The target is the TrpR like protein YerC/YecD from the Terrabacteria group.

Target sequence: MTPDDWRTSATDELFDAILLVRDRHEAERFFRDLCTLSELHDMAQRWQVVRLLEEGRHYGEISRMTGASTATITRIASWLRHGTGGYRLVLERGAQGRPTARGGSPTR

Starting minibinder sequence: SLLDVFRRILEEYGGDLDELEDELHAALADAFAPDQLDPPPDEPSPNPHFNALVAFFDRVFEAGEPVDEDAFLAEADRILSQ

Here is the predicted structure of the unmutated complex.
């Protein structure tokens, strides 16, 4: 992998700040201050599309439910399947419903 | 090739148009690198083949009629040959 040109010290600081947020109420306040309404709505739409794709909903249905174009849905699907794994990470934690602590895993 | 993928999808589908649409879009999602598809919010994808194929799929599935495999592949070929 070539050096990652998109990351900067400023983005590192942003991600560190996000890690300080502890619950939904704090997340609402931080992101509302940080984002325009348009930015927040776009991010929420992308996440809704990700969840509906994982549920196995049809593209036409997702488009009607979210207002996203089929082009947008396909772009999100490409990132879900071939991106950095960030969507998959969050989906797996939420979709399984298991506690935040891992269950006892057998040693080998 | 992408055309071979479309052909296989069309040959194997059981007549469910929603499922066909899903599989064709999944093929697009696999065929184009994520960063080639992820434009700024106010701009279309920079890839003209992706843009043309999505527009074509929208026309096909908006009609809600059975898909003519040969006609579909001919149009996809024309798009990909531009």
């Amino acid at each position: 992998m070539t050096p990652d040109d998109w990351r900067t010290s400023a983005t590192d600081e942003l991600f560190d700040a996000i890690l300080l947020v502890r619950d939904r109420h704090e997340a609402e306040r931080f992101f509302r201050d940080l984002c325009t309404l348009s930015e927040l709505h776009d991010m929420a739409q992308r996440w809704q599309v990700v969840r509906l794709l994982e549920e196995g909903r049809h593209y036409g249905e997702i488009s009607r439910m979210t207002g996203a174009s089929t082009a947008t849905i396909t772009r999100i699907a490409s990132w879900l399947r071939h991106g950095t794994g960030g969507y998959r990470l969050v989906l797996e934690r939420g979709a399984q419903g298991r506690p935040t602590a891992r269950g006892g895993s057998p040693t080998r | 090739s992408l055309l071979d993928v479309f052909r296989r999808i069309l040959e194997e589908y059981g007549g469910d148009l929603d499922e066909l649409e899903d599989e064709l879009h999944a093929a697009l999602a696999d065929a184009f690198a994520p960063d080639q598809l992820d434009p700024p919010p106010d701009e279309p994808s920079p890839n003209p083949h992706f843009n043309a194929l999505v527009a074509f799929f929208d026309r096909v599935f908006e009609a809600g009629e059975p898909v003519d495999e040969d006609a579909f592949l001919a149009e996809a070929d024309r798009i990909l040959s531009q």

All structures and binding effects described here are model predictions, so experiments might show something different.

The first candidate, D18R+P34A, ranks lower than the starting design. Originally, D18 on binder helix 2 rests against target H58, while P34, near the other end of that helix, lies against target W79 and H82. The variant cannot be placed reliably on the target. Reversing the charge at position 18 or removing the proline ring could be responsible, but the pair does not separate these effects.

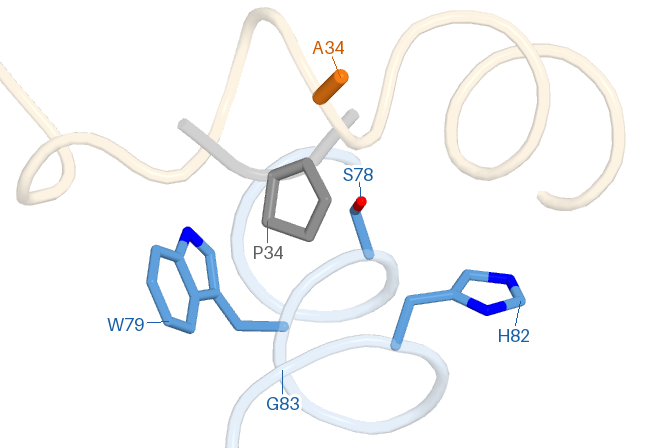
P34A is shown near target W79 and H82, with the variant laid onto the earlier pose, the old side chain in gray, the new one in orange and target residues in blue. Dashes in these pictures mark polar contacts in a single prediction; a bond that most other predictions lack is treated as absent in the text.

E19H scores about level with the starting design and is not kept. Both glutamate and histidine at this helix 2 position only graze target H58, which suggests that the site is too peripheral for its charge to matter much.

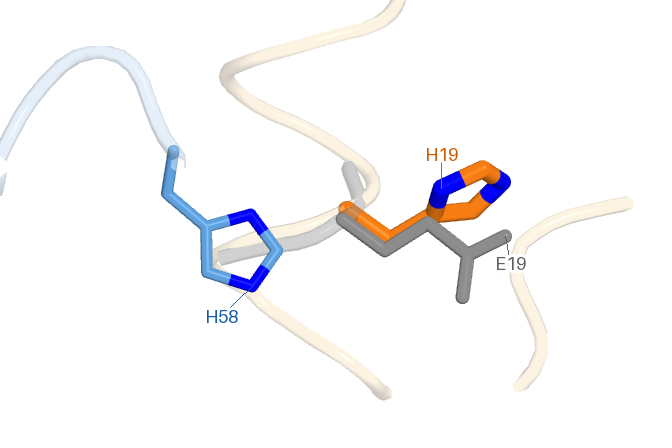
E19H is shown beside target H58.

The predicted effect of D30E is roughly neutral. Binder D30, on helix 2, forms a salt bridge with target R81 and a hydrogen bond with target H82. Glutamate preserves the salt bridge and bonds to H82 through its backbone, so the longer acid appears to be accommodated without adding anything.

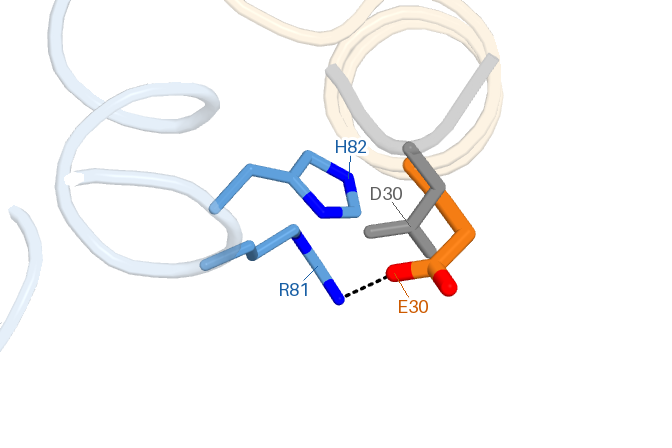
D30E is shown with target R81 and H82.

D30Q also ranks about the same as the starting design. The neutral glutamine gives up the salt bridge to target R81 but makes a backbone hydrogen bond to H82. Elsewhere, the backbone bond of binder A29 moves from target S78 to H82, and binder A33 meets H82, while binder L37 and F50 lose contact with target R75 and A71, respectively. The charge at position 30 thus seems dispensable here, perhaps because the rearrangement compensates. D30 is retained.

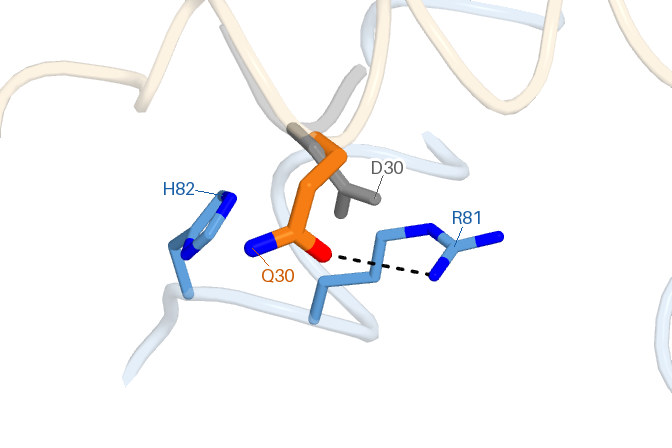
D30Q is shown with target R81 and H82.

D22L is disfavored by the calculation. Binder D22, on helix 2, lies against target H58 and hydrogen bonds both to that residue and to the backbone of target Y59. With leucine, no dependable binding arrangement emerges. A hydrocarbon side chain cannot accept hydrogen bonds, so the likely cost is that these polar target groups are left without a partner.

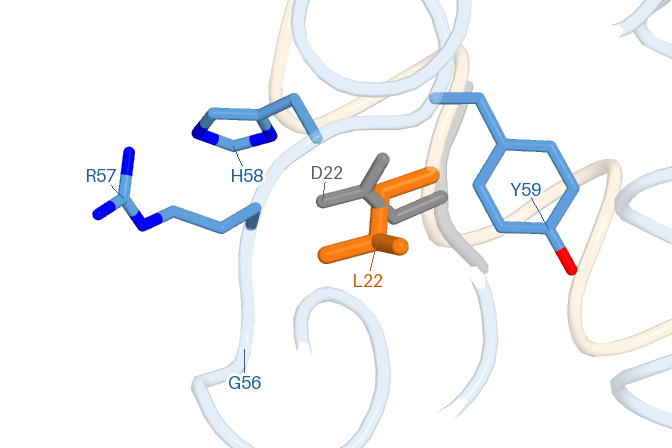
D22L is shown near target R57, H58 and Y59.

H25N+F50D scores below the starting design. Binder H25, on helix 2, contacts target Y59 and T70 and hydrogen bonds to T74, while binder F50, on helix 3, covers target A71, T74 and R75. The position of the altered binder is uncertain. Exchanging two rings for small polar groups plausibly removes packing surface and puts a charge where it is poorly solvated, although neither change can be blamed individually.

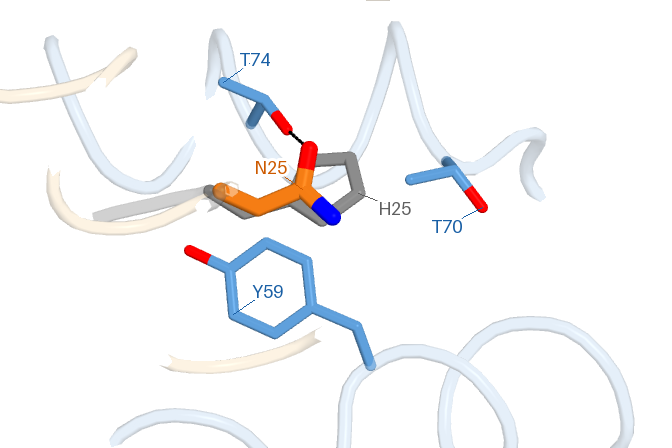
H25N is shown with target Y59, T70 and T74.

With A29H, the modelled interface deteriorates sharply. Binder A29, in the middle of helix 2, fits against target A77 and S78, and its backbone hydrogen bonds to S78. The histidine variant yields no trustworthy complex. The two helices probably approach so closely here that a methyl group fits and an imidazole ring does not.

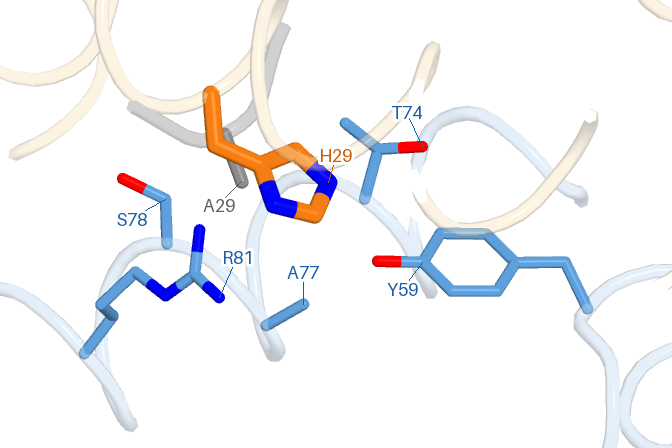
A29H is shown among target T74, A77, S78 and R81.

The predicted effect of D18P+D22P is strongly negative. Both binder aspartates normally touch target H58, with D22 also supplying hydrogen bonds to H58 and the Y59 backbone, and the variant has no well-defined placement. Proline lacks both the carboxylate and the backbone amide hydrogen that a helix relies on, so the pair may distort helix 2 as well as remove its polar contacts.

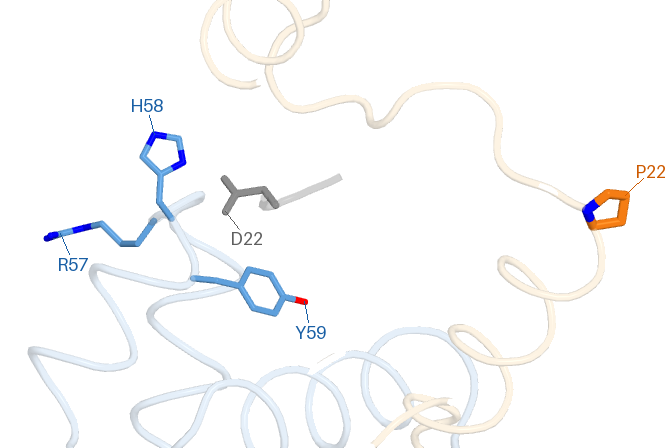
D22P is shown near target H58 and Y59, with the variant laid onto the earlier pose.

D18Y+A29Y ranks far lower than the starting design. The contacts of binder D18 with target H58, and of binder A29 with target A77 and S78, give way to a complex too uncertain to interpret. Crowding by a large ring at position 29 would agree with the A29H result, though a contribution from Y18 cannot be excluded.

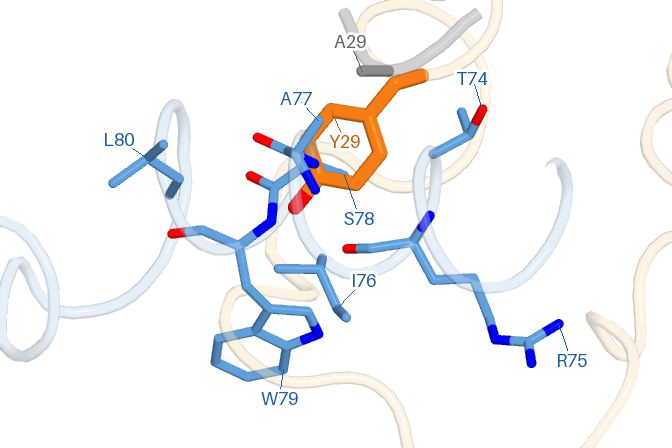
A29Y is shown near target T74, A77 and S78, with the variant laid onto the earlier pose.

D18Q+D38Y is neither favored nor disfavored to any clear degree. Binder Q18 lies against target H58 as the aspartate does, and Y38, in the binder loop after helix 2, takes over the contact of D38 with target W79. Unless opposing effects cancel, neither position seems to need an acid. The starting sequence remains the best design so far.

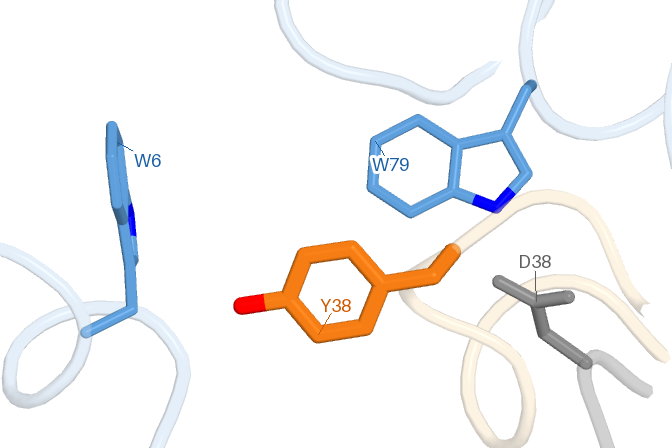
D38Y is shown with target W6 and W79, with the old binder laid onto the new pose.

F50L leaves the ranking essentially unchanged and is not carried forward. Whereas the binder's phenylalanine reaches target A71, T74 and R75, leucine makes no persistent contact with the target. The contacts do not explain why this loss is tolerated.

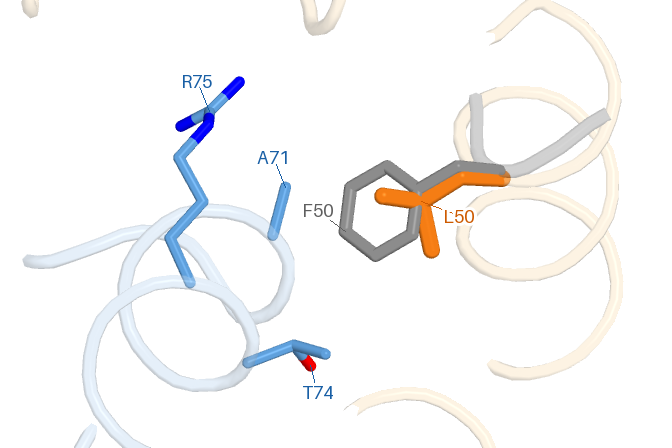
F50L is shown with target A71, T74 and R75.

Q36L scores far above the starting design and becomes the best design so far. Binder Q36, near the end of helix 2, has no lasting contact with the target, whereas leucine settles against target R75 and S78 and makes backbone hydrogen bonds to R75 and W79. Binder E21, A33 and L37 gain contacts with target Y59, H82 and W79, respectively. In exchange, binder F32 loses its backbone bond to target S78, and binder P34 leaves W79 and H82. The nonpolar side chain probably suits the aliphatic stretch of R75 and draws this end of the helix into a closer fit.

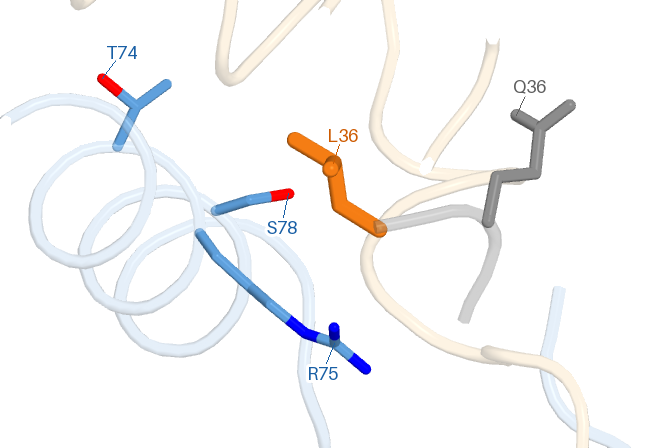
Q36L is shown with target T74, R75 and S78.

Added to the Q36L design, L37V+D38T has a negative predicted effect. Binder L37, at the end of helix 2, now lies against target W79 and H82, and valine keeps both partners while adding S78. Binder D38 has no stable contact in this background, and threonine only brushes W79. These contacts do not account for the decline, though two adjacent β-branched residues might strain the turn out of the helix.

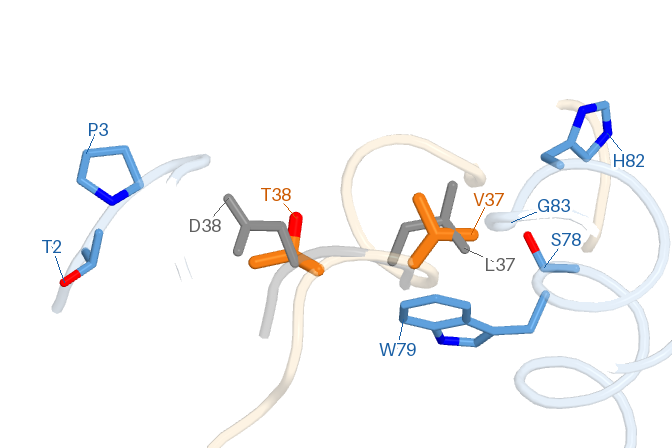
L37V+D38T is shown near target S78, W79 and H82.

E21F+D30T ranks lower than the Q36L design. On binder helix 2, F21 retains the glutamate's contact with target Y59 and extends to T70. Binder T30 touches and hydrogen bonds to target H82 but cannot form the salt bridge to R81. Since D30Q loses that bridge without penalty in the starting design, charge alone is a doubtful explanation. The poor helix propensity of threonine or the bulk of phenylalanine may matter instead.

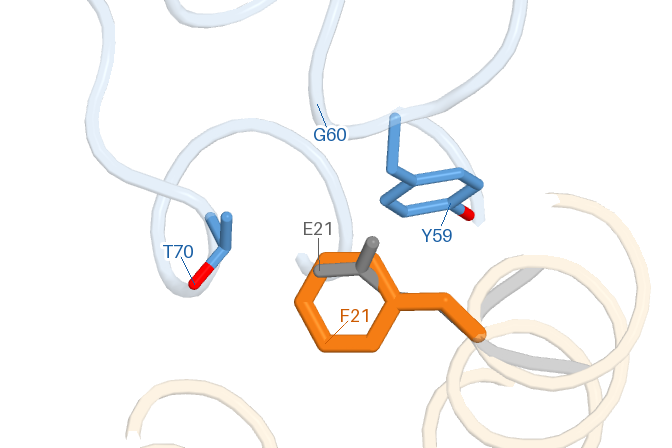
E21F is shown with target Y59, G60 and T70.

F50V is strongly disfavored by the calculation relative to the Q36L design. Binder F50 contacts target A71 and T74 in this background, and valine holds on to neither. Binder E21 also parts from target Y59, and binder L36 loses its backbone bond to target W79. Leucine at position 50 likewise lacks steady contacts, yet is tolerated in the starting design. The shorter, β-branched valine may therefore support the binder's helices less well, or the Q36L arrangement may depend more on F50.

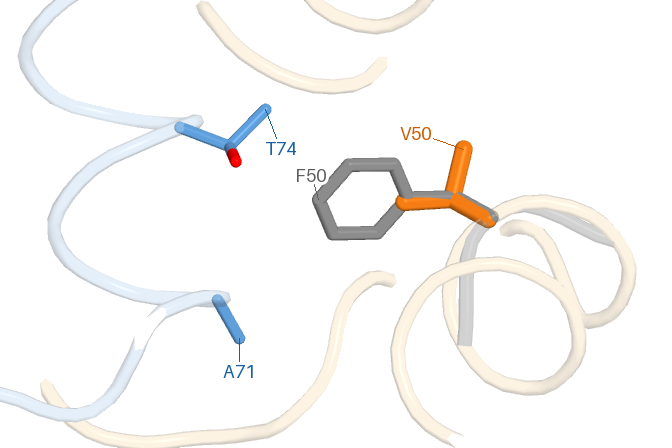
F50V is shown with target A71 and T74.

With H25F+A26L, the modelled interface improves over that of the Q36L design, and both changes are kept. On binder helix 2, F25 preserves the histidine's packing against target Y59 and T70 but gives up the hydrogen bond to T74. Binder A26 scarcely reaches Y59, whereas leucine spans target Y59 and R81, and binder D22 ceases to pack against Y59. A broader nonpolar surface around the tyrosine plausibly outweighs the lost bond, although the share of each change is unknown.

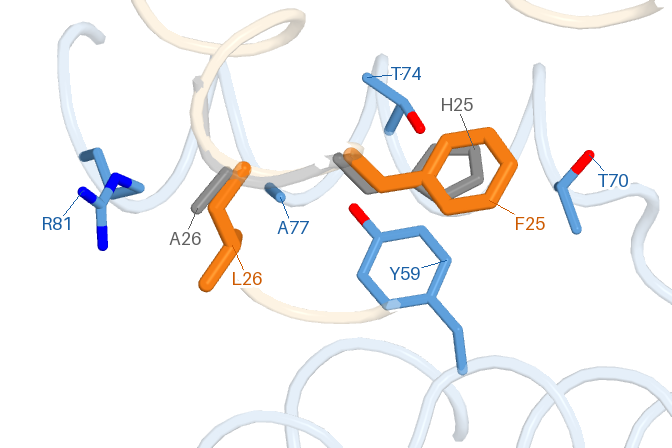
H25F+A26L is shown with target Y59, T70, T74 and R81.

The best design overall carries H25F+A26L+Q36L. It ranks far higher than the starting design, and its interface is predicted with confidence.

Final sequence: SLLDVFRRILEEYGGDLDELEDELFLALADAFAPDLLDPPPDEPSPNPHFNALVAFFDRVFEAGEPVDEDAFLAEADRILSQ

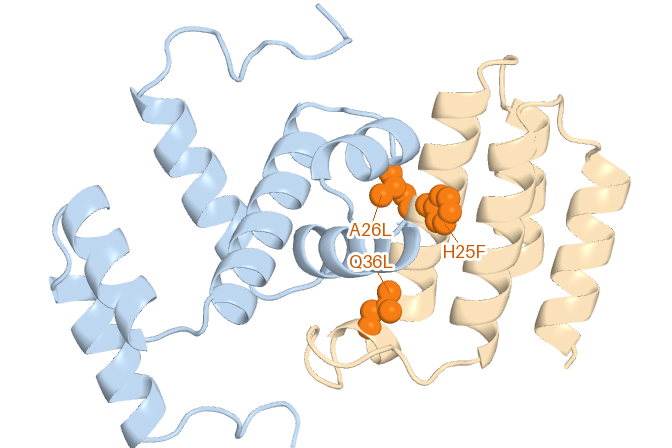
The whole final complex is shown with the target in pale blue, the binder in pale orange and the side chains changed by H25F+A26L+Q36L as orange spheres.

Against this target, the predictions favor a binder whose helix 2 runs from target H58 and Y59 to the helical surface between R75 and H82. The clearest preference is for leucine at binder position 36, against target R75 and S78. Phenylalanine at 25 and leucine at 26 are favored as a pair around target Y59. Position 22 appears to need a hydrogen bond acceptor such as aspartate, and position 29 a very small side chain such as alanine. Binder L37 covers target W79 and H82, while helix 3 contributes F50 and V54 against target A71, and D58 hydrogen bonded to target T70, although V54 and D58 are untested. Binder D30 pairs with target R81, but glutamate or glutamine serves about equally in the starting design.

The calculations argue against large rings at binder position 29, leucine at 22 and valine at 50, where a larger hydrophobic residue is the safer choice. On the weaker evidence of paired changes, they also discourage prolines at 18 and 22, an acid at 50, and β-branched residues at 37 and 38.